User: What chemical problem does this site pose for a binder?

Expert: The target, a phasin domain-containing protein from Sedimenticola, presents helices whose greasy side chains and glycines lie among polar and charged groups. A binder must cover the nonpolar surface without crowding it or stranding charges away from water. All structures and outcomes here are computed predictions, not measurements.

User: These are the sequences.

Target: MLHRTIPFIFGADTMITAKENLDMIKELSTSSFETARAFGELNLRIWEKMVEKQMETFNLFMDTGIEQMKLSTETKDIKDLSSGQTELAKKFGEALVAKGREGLEVANEARDEYRTLVEKSVNTFTTKVSEVAQKAA

Starting binder, a 73-residue minibinder: DKKEEKKLLIKLFFLEIKKVVTKVFKYLFKEAKEKGGDGGGIFEAFYLFQFLNDPVASLEFMMKFFERLLEDD

In silico complex, binder last:
């Protein structure tokens, strides 16, 4: 990346002084840091949502297990127990679908946010490089 | 006897839950793939796989956890 950019900046017959070269490097380095910070902040927000949904799903598993234990202790007839387990499995399956769809919504939003951030970061970097190149001309 | 009967009932329930998880997982992957745009839902499917993480390991953890609870009486 940097290696590819340096030949362009030092193109033939450039009048860039040592100070202007240092200022360009500082500006591009600052932009790179700001971009990395923005990605880090986005990653943290997405991770928080992902962890939240993982914890909710784990709690769904635990709650289902607790209800199974209650059903086993409170129900004496095997037919009633079997019927209760079937209803509990159905309830669990419906809840799991709902949590899975919430997870898909998080993924879809994350994709859009990453796409927007990449586009913005490329535009910002390209604009700054063009501005510095124009000043050097 | 009662301990072994309860252990069997819990095992049978978690086997049923494993079947439910498998069906839901297949359904959600199919939905993610069909609703994906140019990428065919690859990002959503990968994220869903990460989000659901290891459902078999989760079921094994739950089964062991509740088995120990019953043994502690």
């Amino acid at each position: 990346m940097l290696h590819r950019t340096i030949p362009f900046i030092f193109g033939a017959d450039t009048m860039i002084t040592a100070k202007e070269n240092l200022d360009m490097i500082k500006e591009l380095s600052t932009s790179s840091f700001e971009t990395a910070r923005a990605f880090g902040e986005l990653n943290l927000r997405i991770w928080e949502k992902m962890v939240e949904k993982q914890m909710e799903t784990f709690n769904l598993f635990m709650d289902t297990g607790i209800e199974q234990m209650k059903l086993s202790t409170e129900t004496k007839d095997i037919k009633d127990l079997s019927s209760g387990q079937t209803e509990l499995a159905k309830k669990f399956g419906e809840a799991l679908v709902a949590k899975g769809r919430e997870g898909l919504e998080v993924a879809n939003e994350a994709r859009d946010e990453y796409r927007t951030l990449v586009e913005k970061s490329v535009n910002t970097f390209t604009t700054k490089v063009s501005e510095v190149a124009q000043k050097a001309a | 006897d009662k301990k072994e009967e309860k252990k069997l009932l819990i095992k049978l329930f978690f086997l049923e839950i494993k079947k439910v998880v498998t069906k839901v997982f297949k359904y959600l992957f199919k939905e993610a793939k069909e609703k994906g745009g140019d990428g065919g839902g690859i990002f959503e499917a990968f994220y869903l796989f990460q989000f659901l993480n290891d459902p078999v390991a989760s079921l094994e953890f739950m089964m062991k956890f509740f088995e120990r609870l019953l043994e502690d009486d």

Each round mutates the baseline, the best design so far. What do E16M and L28R do?

Expert: The pair is predicted to bind far more weakly, and the binder has no reliable pose. In its first helix, Glu16 had no steady contact, while Leu28 lay against target Gly100. A long, charged arginine may suit that spot poorly, though either mutation could be responsible.

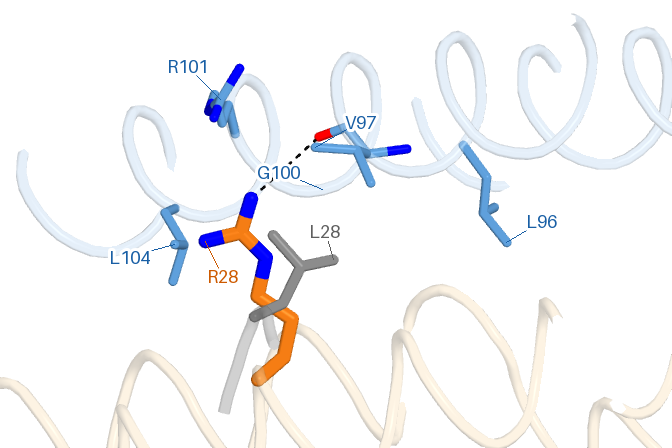
L28R near target Gly100 and Arg101, with the old side chain gray, the new one orange and target residues blue. Each close-up shows one of several predicted models, with close polar atoms joined by dashes; the description keeps to bonds found in a majority of the models.

User: What about D54N, in the second helix?

Expert: Predicted affinity increases, making this the baseline. Binder Asp54 had no steady partner; asparagine grazes target Gln54, and neighboring binder Pro55 gains target Thr57. A neutral amide may cost less than a charge at the interface's edge.

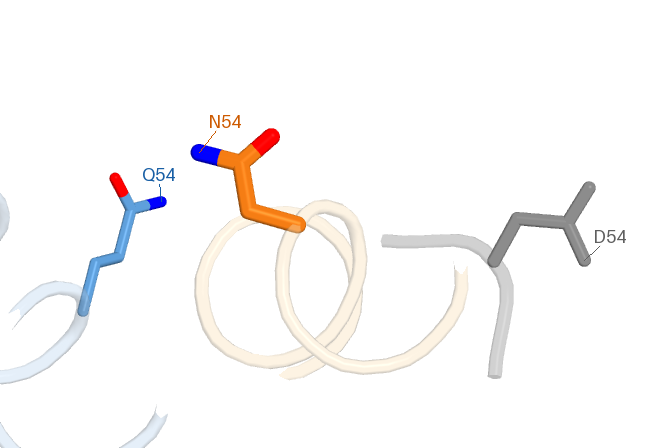
D54N beside target Gln54, with the old binder laid onto the new pose.

User: And F51S with P55K?

Expert: The modelled interface deteriorates, so both are dropped. Binder Phe51 covered target Lys53, Lys99 and Gly100, whereas serine only brushes target Gln54. Binder Lys55 keeps proline's contacts with target Thr57 and Phe61 and hydrogen-bonds to Gln54. Losing the aromatic cover plausibly outweighs that bond.

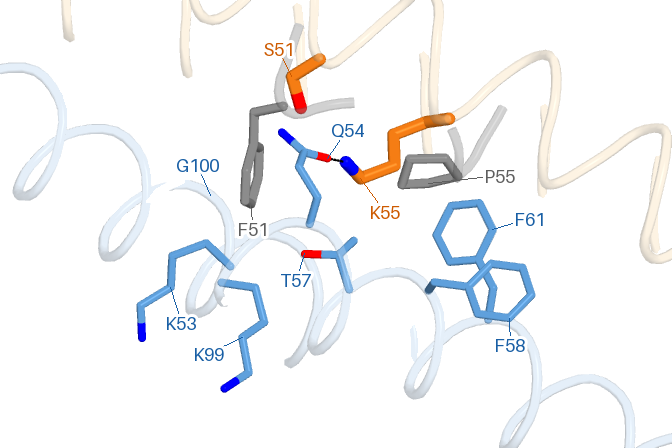
F51S and P55K among target Lys53, Gln54, Thr57, Phe61, Lys99 and Gly100.

User: How do L9H and F66V fare?

Expert: They are predicted to be harmless, but a tie leaves the baseline in place. Binder His9 keeps leucine's contact with target Ile78 and the backbone hydrogen bond to Gln85, losing Leu81. The smaller binder Val66 still reaches target Met69 but gives up Gly65.

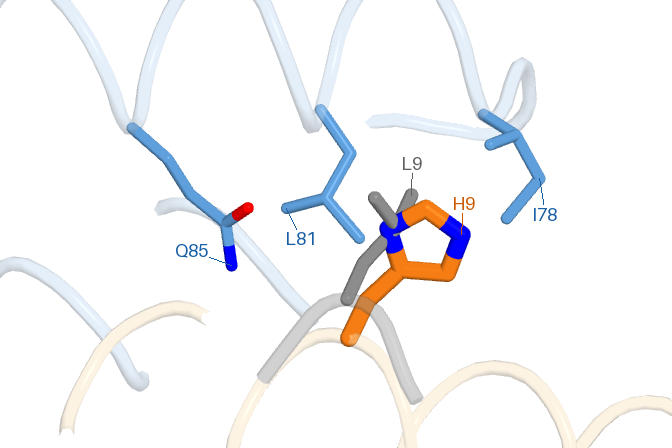
L9H beside target Ile78, Leu81 and Gln85.

User: What happens with Y27F?

Expert: Predicted affinity holds steady. Removing binder Tyr27's hydroxyl ends its hydrogen bond to target Arg101, and the Val97 contact goes too, though the ring still rests on Arg101. That bond appears dispensable.

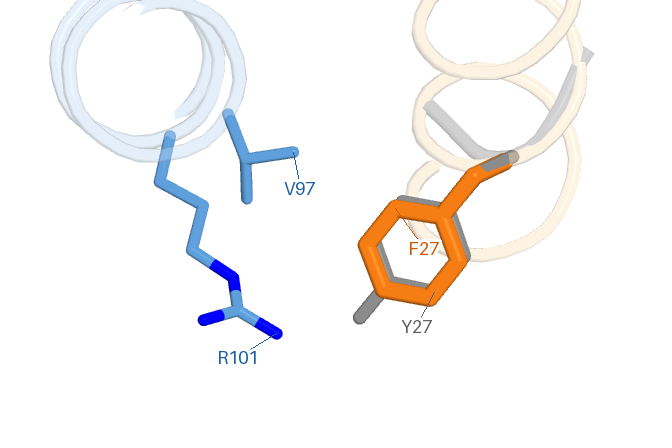
Y27F beside target Val97 and Arg101.

User: And V24Y with K35R?

Expert: This design underperforms badly in silico, with no dependable pose. In the first helix, binder Val24 nestled against target Leu96 and Val97, and binder Lys35 formed a salt bridge with target Glu105. Since arginine preserves the charge, tyrosine's bulk is the likelier cause, though it isn't tested alone.

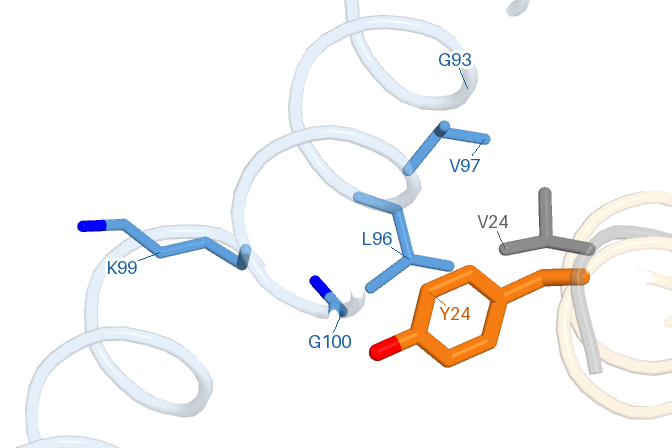
V24Y near target Gly93, Leu96 and Val97.

User: What about L9R and E44D?

Expert: The modelled interface is about as good as before. Binder Arg9 loses target Ile78, keeps Leu81, and hydrogen-bonds to Ser82 and Gln85. In the second helix, binder Asp44 retains glutamate's salt bridge with target Arg111 despite being shorter. Neither is kept.

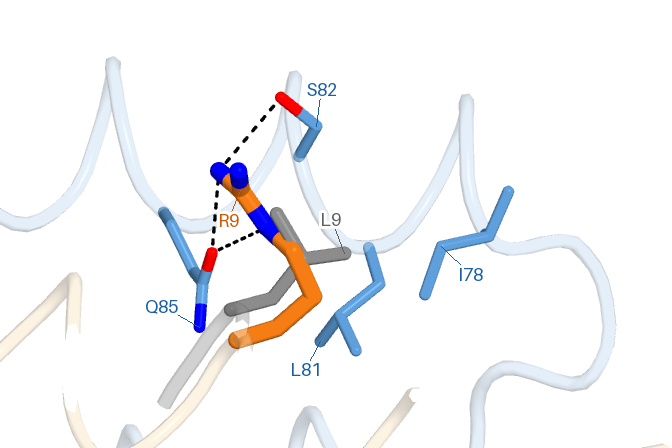
L9R among target Ile78, Leu81, Ser82 and Gln85.

User: How does L9N with Y47F compare?

Expert: It is predicted to bind more tightly, and both mutations join the baseline. Binder Asn9 loses target Ile78 but touches Leu81 and hydrogen-bonds to Gln85. Binder Phe47 keeps target Ala107, exchanging tyrosine's Met50, Gly103 and Val106 contacts for Ile46. Shedding a hydroxyl may suit this nonpolar patch, but the credit can't be divided.

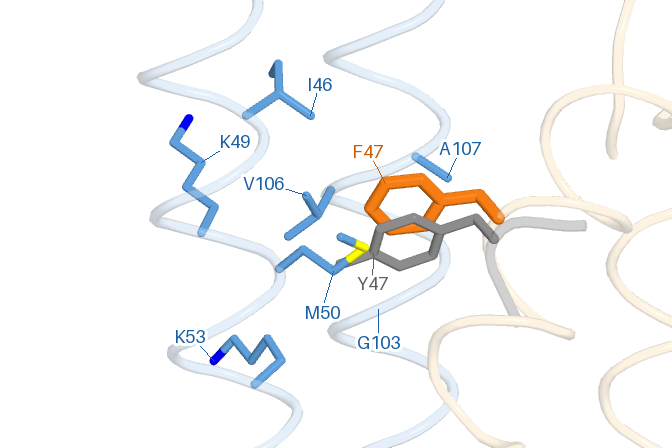
Y47F near target Ile46, Met50, Gly103, Val106 and Ala107.

User: What does Y27K do?

Expert: It is predicted to be harmless and isn't adopted. Binder Lys27 still touches target Val97, but replaces tyrosine's hydrogen bond to Arg101 with a nearby like charge. Perhaps the flexible side chain lets water screen the repulsion.

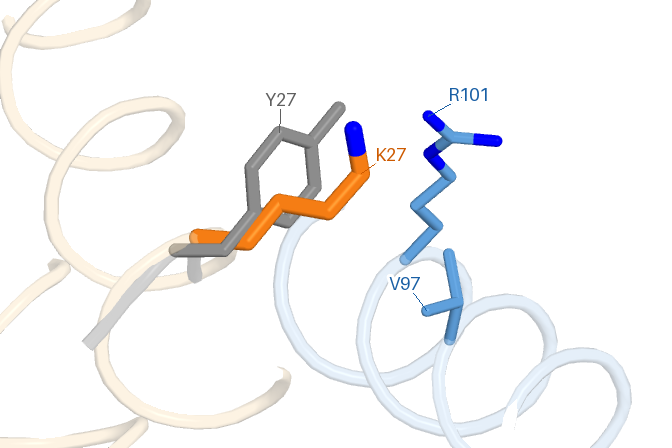
Y27K next to target Val97 and Arg101.

User: And L28F with E44D?

Expert: Predicted affinity decreases, so the baseline stays. Binder Phe28 spreads beyond leucine's partner, target Gly100, onto Val97, Arg101 and Leu104. Binder Asp44 keeps the salt bridge with target Arg111 but loses packing there and on Ala107. E44D was tolerated alongside L9R, so suspicion falls on the ring, which may crowd the helices.

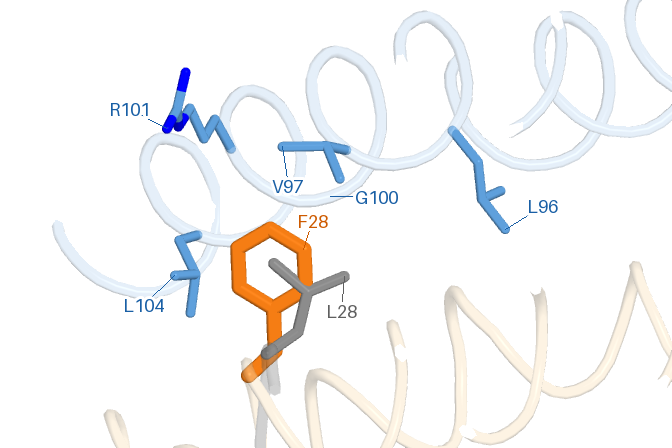
L28F against target Val97, Gly100, Arg101 and Leu104.

User: What comes of A32S and F47M?

Expert: The pair performs on a par with the baseline in silico and is set aside. Binder Ser32 sits against target Leu104, which alanine only grazed. Binder Met47 keeps target Ala107 and swaps Ile46 for Met50, suggesting that a flexible nonpolar chain can replace the ring.

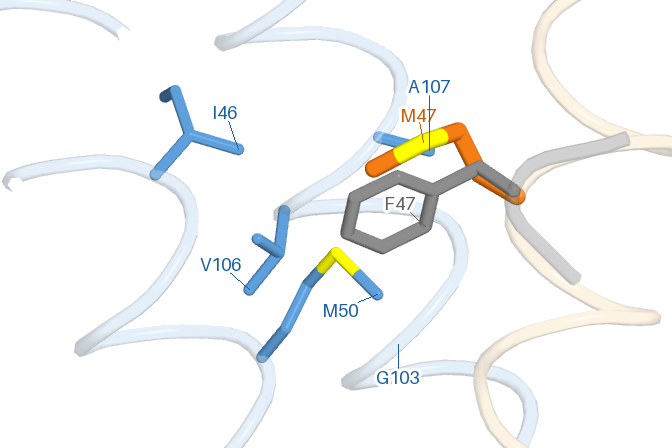
F47M near target Ile46, Met50 and Ala107.

User: What about I10V and P55N?

Expert: The modelled interface improves greatly, and both enter the baseline. Binder Val10 adds target Met69 to isoleucine's Gln68 contact. Binder Asn55 keeps target Phe61 but loses Thr57. Elsewhere, binder Glu44 and Phe47 reach target Leu104, while some other contacts lapse. Trimming a side chain and removing a rigid proline may let the helices settle better, though the contacts don't clearly explain so large a gain.

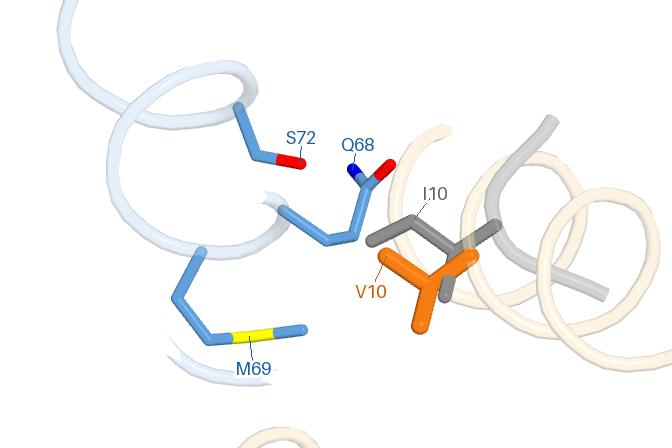
I10V beside target Gln68, Met69 and Ser72.

User: How does F65S fare?

Expert: It is predicted to be harmful and is discarded. Binder Phe65, in the second helix, lay on target Met62, whereas serine makes no lasting contact. The loss probably reflects the value of an aromatic face against methionine's greasy side chain.

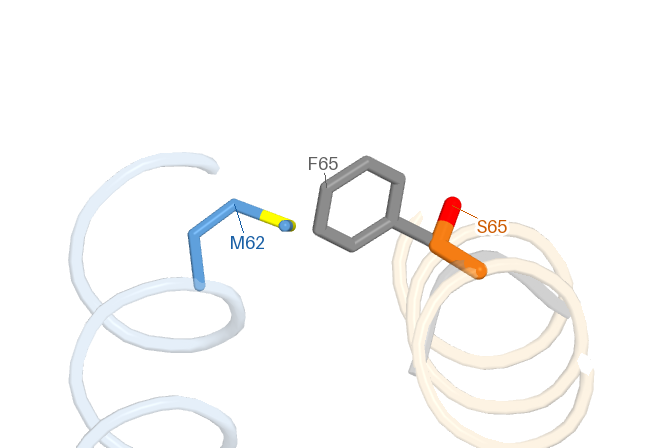
F65S near target Met62.

User: And K6L with S58N?

Expert: Predicted affinity barely moves, and neither is retained. Binder Leu6 touches target Ser72, as lysine did. Binder Asn58 lies against target Phe58 and Phe61, as serine did.

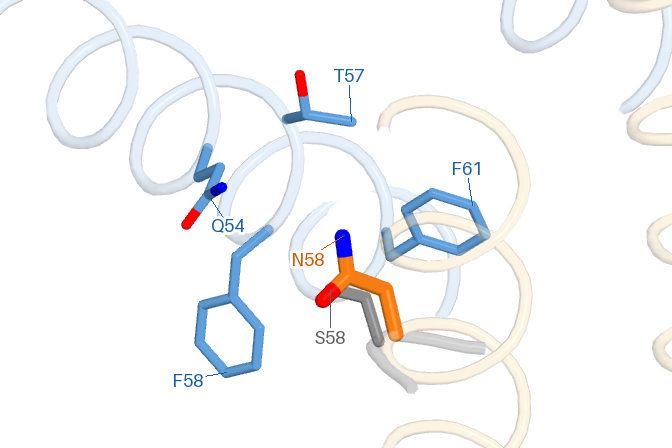
S58N beside target Phe58 and Phe61.

User: What do G36F and L59A do?

Expert: The design ties with the baseline in silico, so it isn't carried forward. In the binder's loop, Phe36 reaches target Asn108, where glycine had no steady contact. Binder Ala59 still touches target Phe61 despite being smaller than leucine. A gain and a loss could be cancelling, or both could be minor.

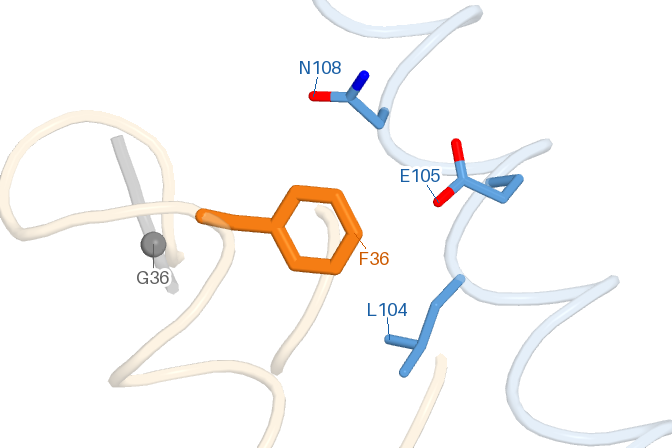
G36F near target Leu104, Glu105 and Asn108.

User: What about K6L with V21I?

Expert: These are predicted to be harmless, leaving the baseline as it is. Binder Leu6 again meets target Ser72. Binder Ile21 keeps valine's contacts with target Phe61 and Phe92, so this aromatic patch seems to have room for an extra carbon.

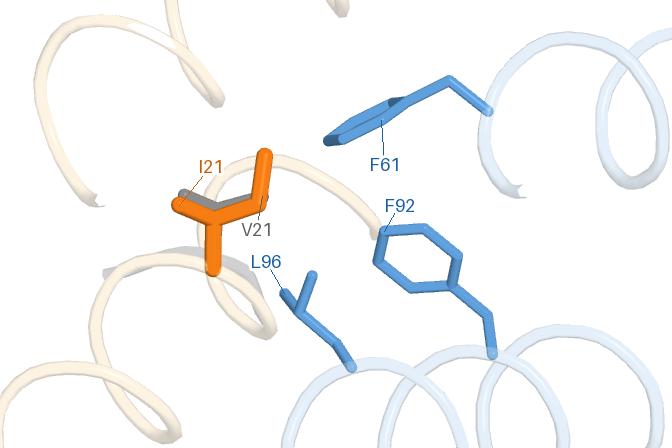
V21I among target Phe61, Phe92 and Leu96.

User: And F14M with E31D?

Expert: The modelled interface neither improves nor deteriorates appreciably, and neither mutation is kept. Binder Met14 loses phenylalanine's contact with target Gly65. The shorter binder Asp31 hardly reaches target Arg101, giving up glutamate's salt bridge. Neither interaction appears essential.

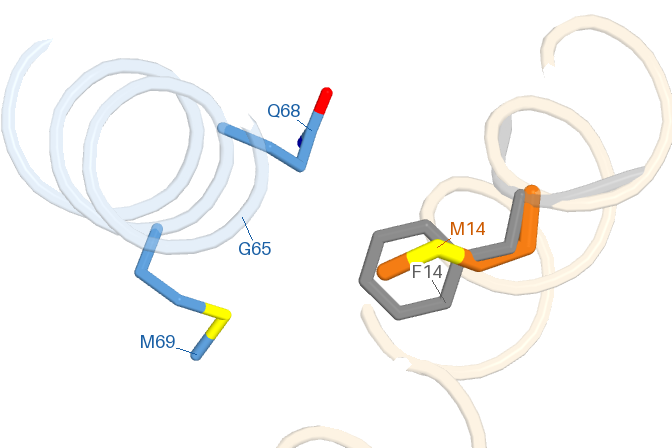
F14M near target Gly65, Gln68 and Met69.

User: Which design is best overall?

Expert: The one carrying L9N, I10V, Y47F, D54N and P55N. It has a confident modelled pose and is predicted to bind far more tightly than the start.

Final binder: DKKEEKKLNVKLFFLEIKKVVTKVFKYLFKEAKEKGGDGGGIFEAFFLFQFLNNNVASLEFMMKFFERLLEDD

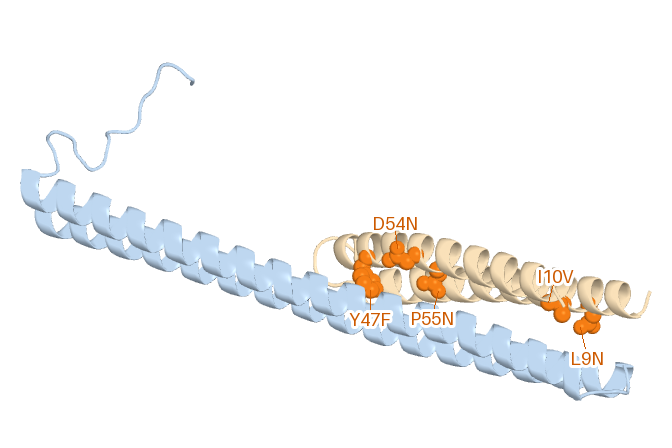
The final complex, with the target pale blue, the binder pale orange and side chains that differ from the start as orange spheres.

User: What does this target want from a binder?

Expert: The predictions favor nonpolar cover from both helices. In the first, binder Phe13, Ile17, Val20 and Val21 line target Leu88, Ala89, Phe92 and Phe61, although only position 21 is varied. Compact aliphatic side chains seem to suit binder positions 24 and 28, facing target Leu96, Val97 and Gly100.

In the second helix, they favor phenylalanine at binder position 65, on target Met62, and probably at 51, over target Lys99 and Gly100. Position 47 takes phenylalanine or methionine. Neutral asparagine beats aspartate at binder position 54, and Asn55 with Val10 is favored as a pair.

Binder positions 9 and 27 accept varied chemistry, and the polar bonds to target Arg101 look optional. The salt bridge from binder position 44 to target Arg111 survives shortening, but its removal is untested. The predictions argue against shrinking binder Phe65 or Phe51 to serine, and against bulky side chains at 24 and 28, though only the evidence at 65 comes from a lone mutation.